Shaping a nanobody against a DUF4258 protein

A tryptophan stands on a helix of our target, a DUF4258 domain-containing protein from the DPANN group. The strands nearby carry a mixture of charged and hydrophobic side chains.

Here is the target: MKIRRIIIEELAQEKILGHGLEIVEVENGMLFGNPKFLNDRYGRYLAITHHNRYITVVFEYINLDAHVITAYKSSDWQIILYKRK

And here is our starting nanobody: EVQLVESGGGLVRAGGSLRLSCAASLRYRLGGAYVTGWFRQDPGKEREFVAAIYNGTDETSYPDSVKGRFTISKDNARNAVYLQMNNLKPEDTAVYYCAVDELDADYSGEFDYWGQGTQVTVSS

Predicted structure:
């Protein structure tokens, strides 16, 4: 999946910060963390990635742009799935 | 309202096998959940991840402590998820929980629904 740019609007920023993450780690993880992508059942995507720690980013993929919904510290199953491939 | 119920726990000798089952309330389809997982916990310890299945691709995940011995599987026709536990060791003694994550719009990074647990005891 090619991502042209990461769009994080105010509501998503509030959710990310509320989970104890930094906006820059989400941006860097998406662009430079070699993310593993999964589909969710609501037509959104998950990116399991890392920037200093493993994080999972929930986003909508529209015209090569990732519109971030939220992000959180990855759960153990996500980290293990990432490390497999 | 989602309710999960584990069954199949019990007492078994080291080297033995058990199969745990996770059933959901009649209106809830486990095969429709984003991910179903198994966790375990001893009293006084943190809950430990044991197995998960991602329903999008049926990919599975296991920590090294159980890899090769435990297998998560699903049966959509029976609306059930299983944990096959082989070559059991005393260290596997714990309460085992089935859990589901729906990844709703207010994602928290935690699983959304949990069962009450089933005891597994492995004797030497």
């Amino acid at each position: 999946m090619k991502i042209r740019r990461i769009i994080i609007e105010e509501l998503a920023q509030e959710k990310i910060l509320g989970h104890g993450l930094e906006i820059v780690e989400v941006e860097n993880g998406m662009l430079f963390g070699n993310p593993k992508f999964l589909n969710d059942r609501y037509g959104r995507y998950l990116a399991i990635t890392h920037h200093n720690r493993y994080i999972t980013v929930v986003f909508e993929y529209i015209n090569l742009d990732a519109h971030v919904i939220t992000a959180y510290k990855s759960s153990d199953w996500q980290i293990i799935l990432y490390k497999r491939k | 309202e989602v309710q999960l119920v584990e069954s199949g726990g019990g007492l078994v000798r080291a080297g033995g096998s058990l199969r745990l089952s996770c059933a959901a309330s009649l209106r809830y389809r486990l095969g429709g959940a984003y991910v179903t997982g198994w966790f375990r916990q001893d009293p006084g310890k943190e809950r430990e991840f044991v197995a998960a299945i991602y329903n999008g691709t049926d990919e599975t995940s296991y920590p090294d402590s159980v890899k090769g011995r435990f297998t998560i599987s699903k049966d959509n026709a029976r609306n059930a998820v299983y944990l096959q536990m082989n070559n059991l060791k005393p260290e596997d003694t714990a309460v085992y929980y089935c859990a589901v994550d729906e990844l709703d719009a207010d994602y928290s990074g935690e699983f959304d629904y949990w069962g009450q647990g089933t005891q597994v005891t492995v004797s030497s």

Numbering runs sequentially along each chain, not by an antibody scheme. Every structure, and every gain, loss or lack of change, is a computational estimate rather than a measurement. Swaps are always in the binder, and each variant is made from the running best and compared with it.

We begin with A52K, in CDR2, which ranks worse. A methyl group becomes a long, charged side chain, but neither design settles into a dependable position on the target, so we have no contacts to explain the loss. We keep the starting design.

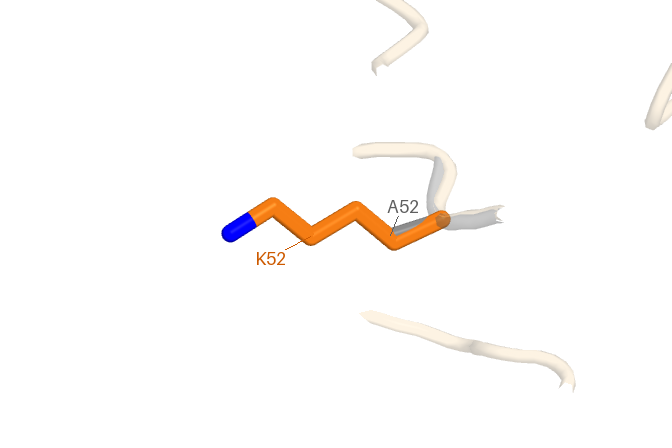
A52K has no target residue near enough to draw; close-ups show the old side chain in gray, the new in orange and target residues in blue. Only one of the repeated predictions is pictured each time, with dashes for its possible hydrogen bonds; some don't hold up in repeat predictions, and the text doesn't count them.

D101Q+A105D+F111Y, all in CDR3, ranks better and becomes the running best. We now have a credible complex. The binder's Q101 hydrogen bonds to that target tryptophan, W77, which Y111 just grazes. Its D105 forms a salt bridge with target R44, makes a backbone hydrogen bond to K15 and rests against I69. An acid plausibly suits this basic patch, though we cannot credit any one swap.

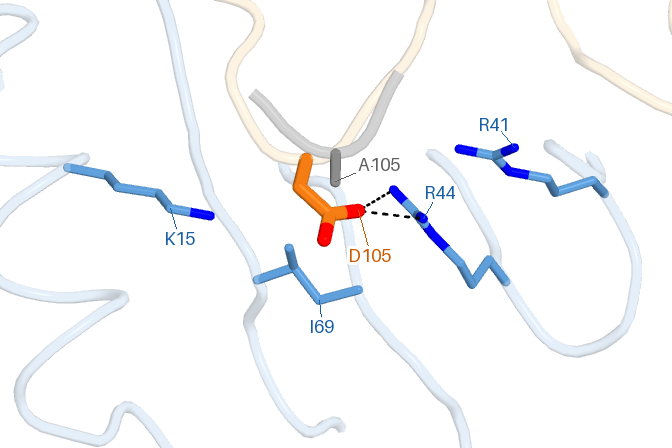
A105D is shown with target K15, R41, R44 and I69.

Y107F, also in CDR3, ranks about the same. The tyrosine only brushes target H19, T70 and Y72. Phenylalanine lies against Y72 and makes a backbone hydrogen bond to H19, while binder G109 gains one to target S75. The hydroxyl seems dispensable in this arrangement, but with no clear gain, tyrosine stays.

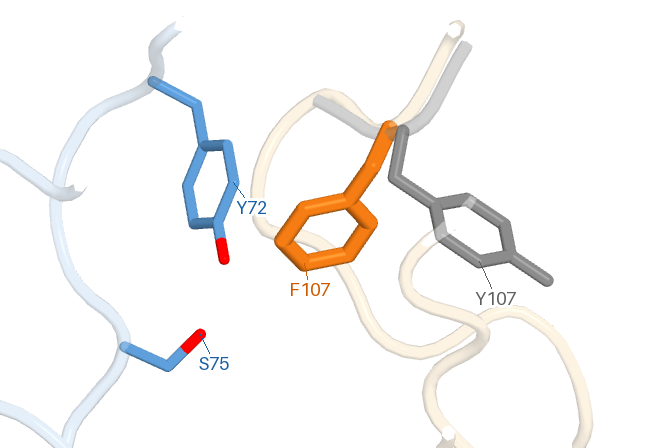
Y107F appears beside target Y72 and S75.

In the same loop, L103P is predicted to be tolerated, without benefit. Leucine skims several target residues, including R41 and W77, and proline holds on to none. Binder Y34 and Y54 gain packing against target L46, while Q101 loses its bond to target W77. These changes may cancel, and we keep leucine.

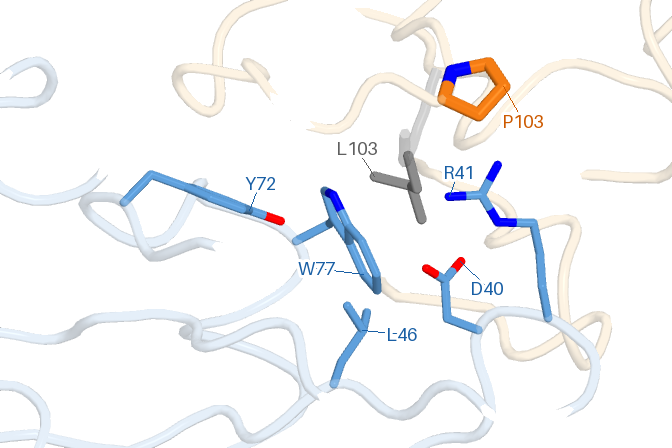
L103P is drawn with target D40, R41, L46, Y72 and W77.

Over in CDR2, Y54E is predicted to impair binding. The tyrosine lies against target L38 and W77 and hydrogen bonds to the backbone of N39. With glutamate, no reliable complex emerges. A charged side chain is probably a poor substitute for a ring among those hydrophobic neighbours.

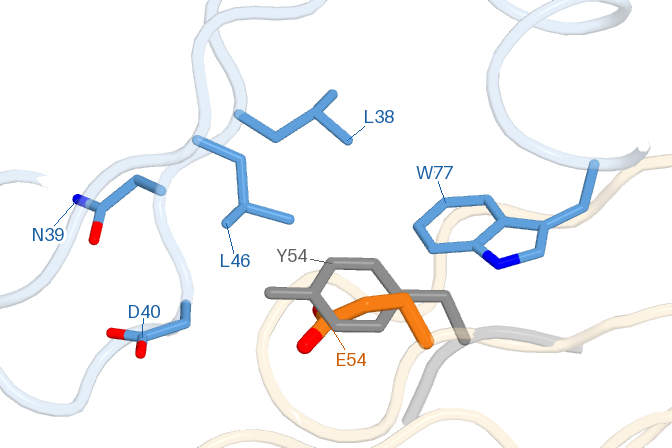
Target L38, N39, D40, L46 and W77 accompany Y54E.

V35T+Y111D, spanning CDR1 and CDR3, ranks worse. Both original residues touch target W77, the valine firmly and the tyrosine faintly, and the variant's placement is uncertain. More polarity beside the indole ring may be the problem, but either swap could be responsible.

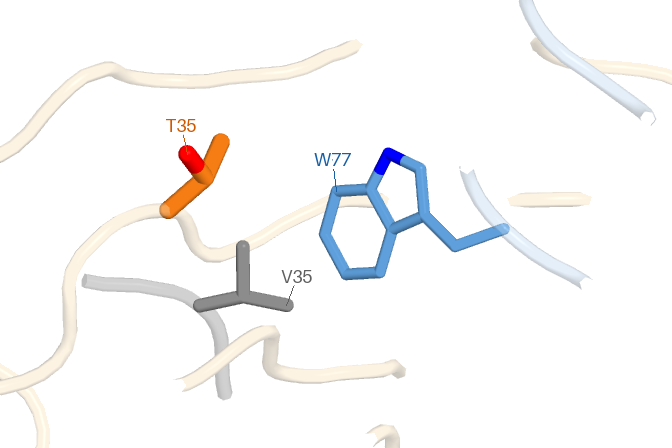
V35T is shown with target W77.

With G56I in CDR2, the nanobody is predicted to bind better, and we carry this swap forward. Glycine has no lasting contact, whereas isoleucine reaches target N39 and D40. Nearby, binder Y54 gains a hydrogen bond to target D40 and packing against L46. The branched side chain seems both to add surface and to help seat its neighbour.

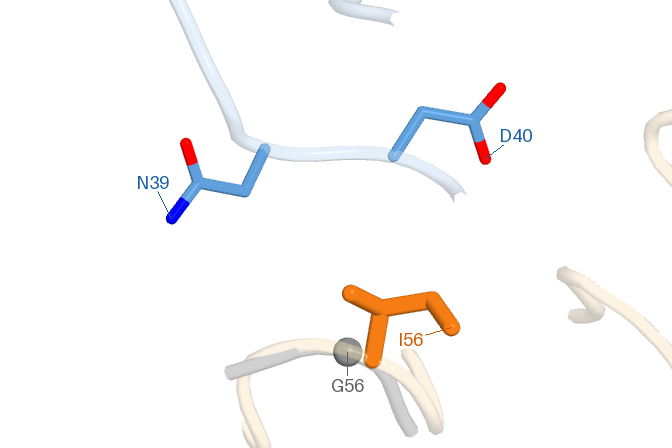
G56I appears with target N39 and D40.

Y54H is predicted to bind more weakly. Tyrosine now engages target L38, N39, D40, L46 and W77, while histidine only leans on D40. Binder I56 also loses its contact with D40, and a new backbone hydrogen bond from L103 to target R44 does not make up the difference. A smaller, more polar ring apparently cannot span this patch.

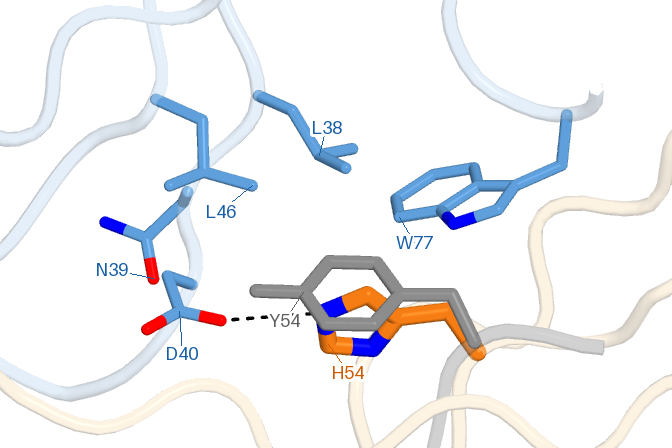
Y54H is drawn among target L38, N39, D40, L46 and W77.

At the same position, Y54M ranks far worse. The tyrosine's packing and hydrogen bonds give way to a binder with no well-defined position. Methionine is hydrophobic but flexible, and has no hydroxyl. Taken with glutamate and histidine, it suggests that this spot favors a large ring with a polar tip.

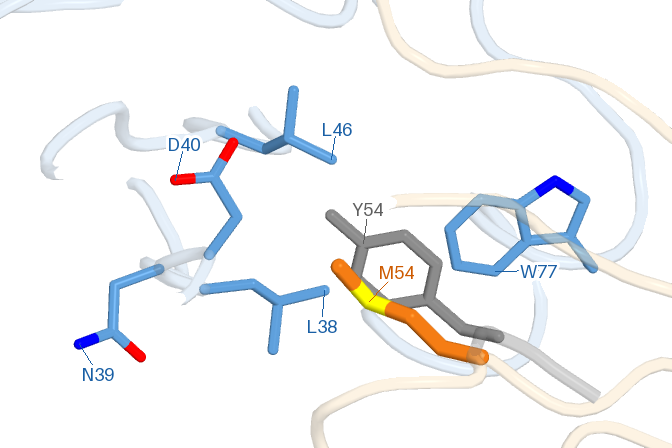
Y54M is shown with target L38, N39, D40, L46 and W77.

Back in CDR3, D105G is predicted to bind worse. The aspartate pairs with target R41 and R44 and makes a backbone hydrogen bond to K15; glycine merely grazes R44 and T70. Binder L103 gains contact with target W77, and binder D104 takes over the salt bridge to R41 but comes close to the target's acidic D40. Lost charge pairing and new repulsion could explain the decline.

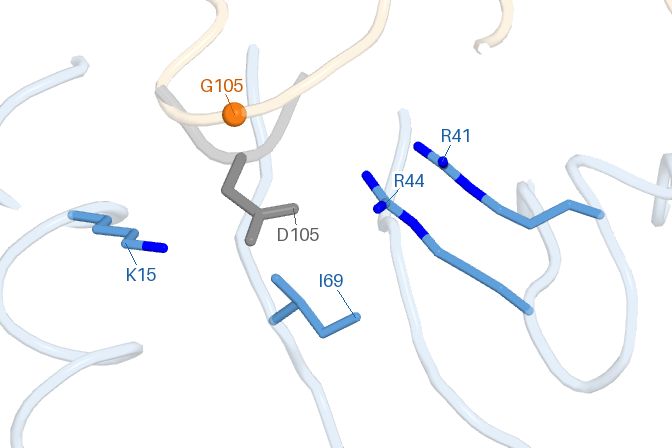
D105G appears alongside target K15, R41, R44 and I69.

E59A+L103G+Y107N is predicted to be very damaging. In the running best, E59 of CDR2 rests on target L81 and forms a salt bridge with R84. In CDR3, L103 makes a backbone hydrogen bond to target R41, and Y107 lies against target Y72 while bonding to H19 and S75. With all three side chains shortened, the complex cannot be modelled reliably, and we cannot apportion the blame.

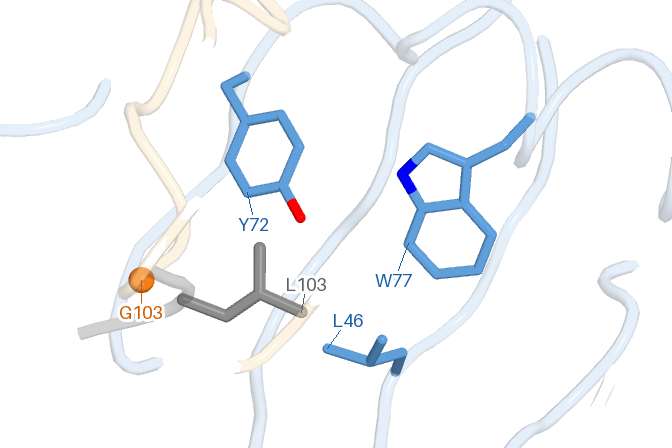
L103G is drawn with target L46, Y72 and W77.

Y107L alone ranks far worse. Where tyrosine meets target H19, Y72 and S75, the leucine variant finds no convincing fit. Since phenylalanine was tolerated in an earlier design, the flat aromatic ring probably matters more than hydrophobicity alone.

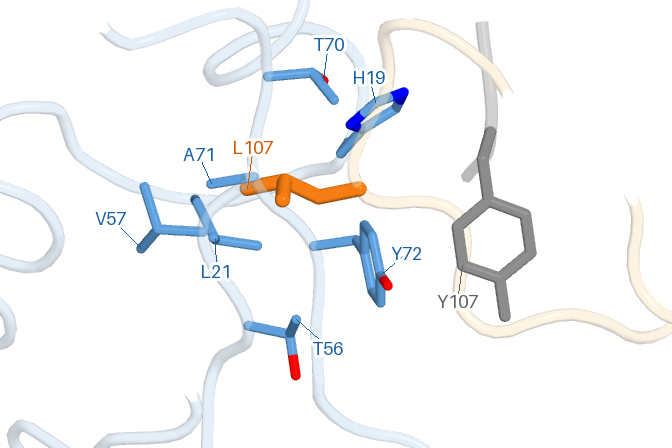
Y107L is shown with target residues including H19, L21, T70 and Y72.

In CDR1, G32Y is predicted to bind far more tightly and becomes the running best. Glycine brushes target R41, yet the tyrosine has no persistent target contact, so direct contacts do not explain the gain. Elsewhere, binder Y34 now packs against and hydrogen bonds to target D40, L103 settles against target R41, and Q101 loses its bond to target W77. Replacing a flexible glycine may favor a loop shape that presents other residues better.

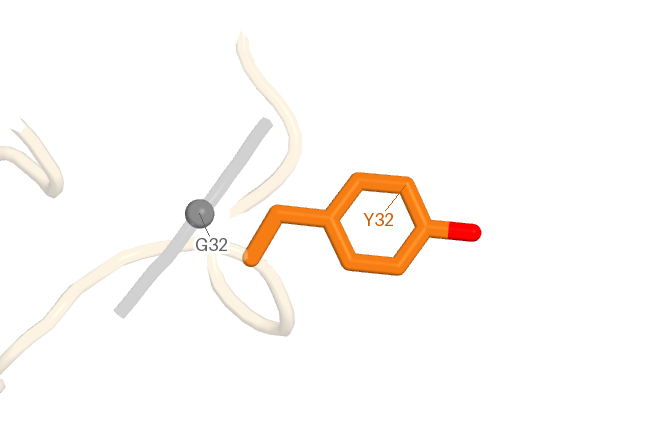
G32Y is shown with no target residue near enough to draw.

E59F+D104E+Y107N ranks far worse. By now, binder Y107 hydrogen bonds to target D40, R41 and R44 and nestles against V58, T70 and Y72; asparagine keeps only Y72. Binder F59 touches target L81 and R84 but cannot form the salt bridge, and E104 trades a backbone bond to target R41 for a glancing touch on R44. The binder's Y54, T60 and S61 also lose contacts, while D106 and S108 gain some. Losing the ring at 107 is a likely contributor, though it is not isolated here.

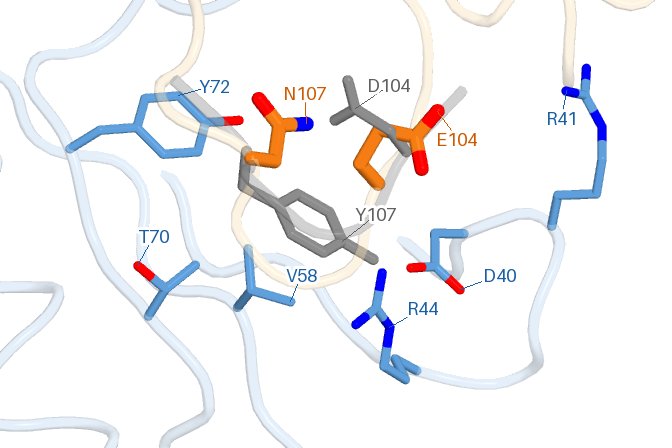
Y107N and D104E appear with target D40, R41, R44, V58, T70 and Y72.

E102L+G109A, both in CDR3, is predicted to improve binding, and we keep the pair. Position 102 has no sustained target contact before or after. At 109, glycine's backbone hydrogen bond to target S75 gives way to alanine packing against Y72 and S75. The methyl group may fill a small gap, but removing the charge at 102 could also help.

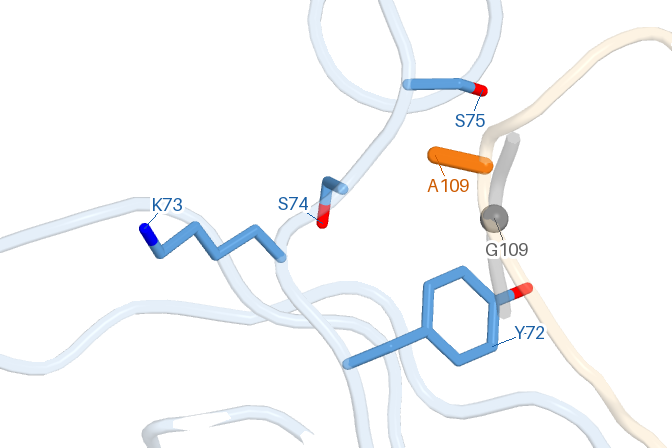
G109A is drawn with target Y72, K73, S74 and S75.

L103F is predicted to bind far worse. Leucine lies along target R41, and with phenylalanine the binder has no trustworthy placement. The ring may be too bulky here. The smaller proline was tolerated, although in an earlier design where leucine made only light contact.

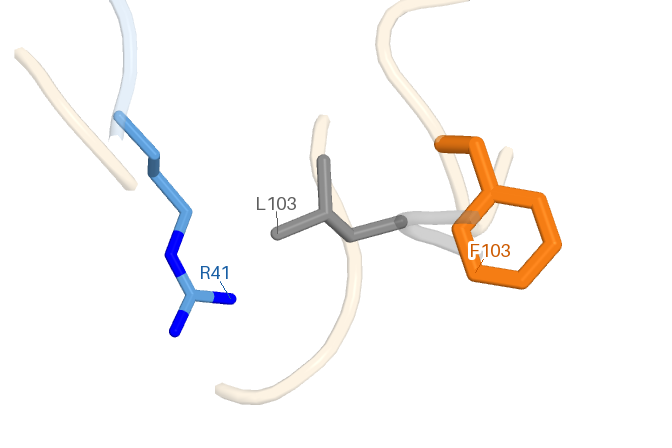
L103F appears beside target R41.

In CDR2, D58G ranks far worse. Neither residue keeps a contact with the target, so the cause seems indirect. The binder shifts, and its T57 loses contact with target N39. Glycine may loosen a loop that holds several interface residues in place.

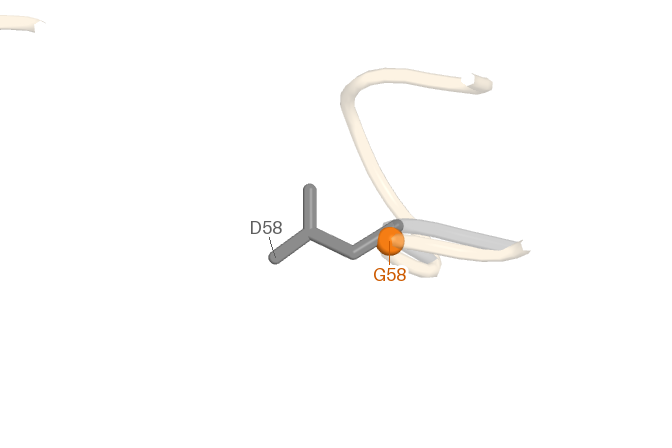
D58G is shown without target residues, as none lies close enough.

V35L+S108G+A109N is predicted to impair binding severely. Beforehand, binder V35 rests on target W77, S108 grazes target Y72, and A109 fits against Y72 and S75. Afterwards we have no dependable complex. Larger side chains at 35 and 109 could crowd those contacts, or glycine could slacken CDR3; this variant cannot tell us which.

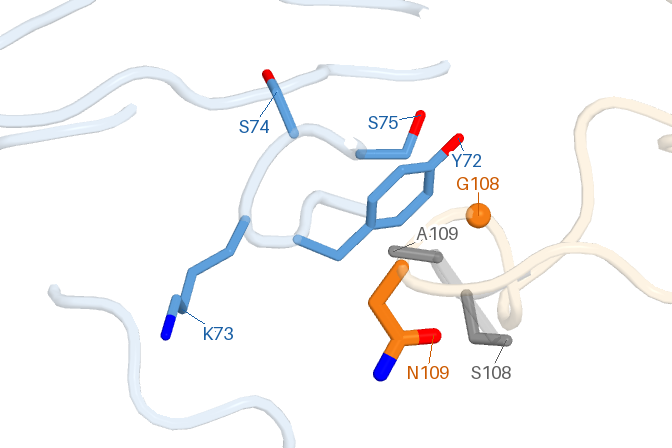
A109N and S108G are drawn with target Y72, K73, S74 and S75.

S108F, in CDR3, ranks far worse. Serine only just reaches target Y72, and the phenylalanine variant cannot be placed with any certainty. There may be little room for a ring here, even though the original contact is light.

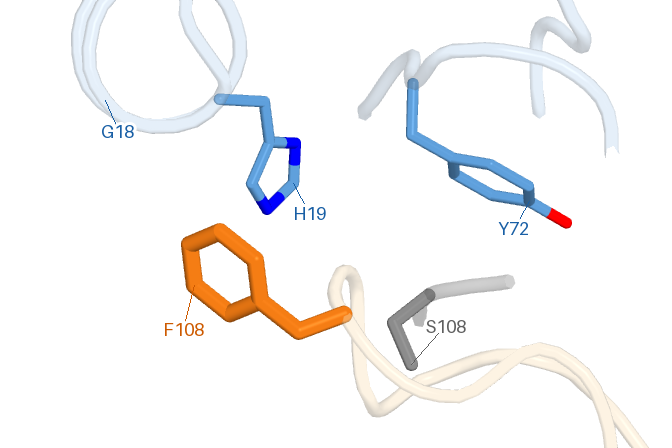
S108F appears with target G18, H19 and Y72.

Our best design overall is therefore G32Y+G56I+D101Q+E102L+A105D+G109A+F111Y. It ranks far better than the start, and its interface is predicted with confidence.

Here is its sequence: EVQLVESGGGLVRAGGSLRLSCAASLRYRLGYAYVTGWFRQDPGKEREFVAAIYNITDETSYPDSVKGRFTISKDNARNAVYLQMNNLKPEDTAVYYCAVQLLDDDYSAEYDYWGQGTQVTVSS

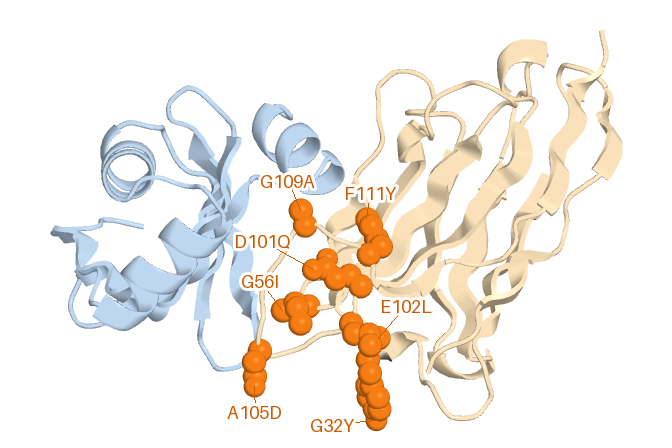
The whole final complex shows the target in pale blue and the binder in pale orange, with side chains that differ from the start as orange spheres.

So what does this target want? Around its W77, the predictions favor a mostly nonpolar cover, supplied by the binder's V35, F49, A52 and Y54, with S61 bonding to the tryptophan's backbone. Framework residues F49 and P63 cover target I80. Beside them, the acidic E59 and the backbone of T60 engage target R84.

On the strands, the predictions favor aromatic rings, all tyrosines in the best design. Binder Y54 spans target L38, L46 and W77, binder Y107 lies against target V58, T70 and Y72, and both join binder Y34 in hydrogen bonding to target D40. Around these, the favored binder residues are aliphatic at 56 and 103, acidic at 105, and small at 108 and 109. Binder Y32 and D58 are each favored over glycine despite having no steady hold on the target, perhaps because they shape the loops.

The predictions argue against replacing the binder's tyrosine at 54, giving up the ring at 107, putting lysine at 52, or forcing phenylalanine into 103 or 108. They favor a snug cover for the tryptophan, with tyrosines gathered around the target's D40.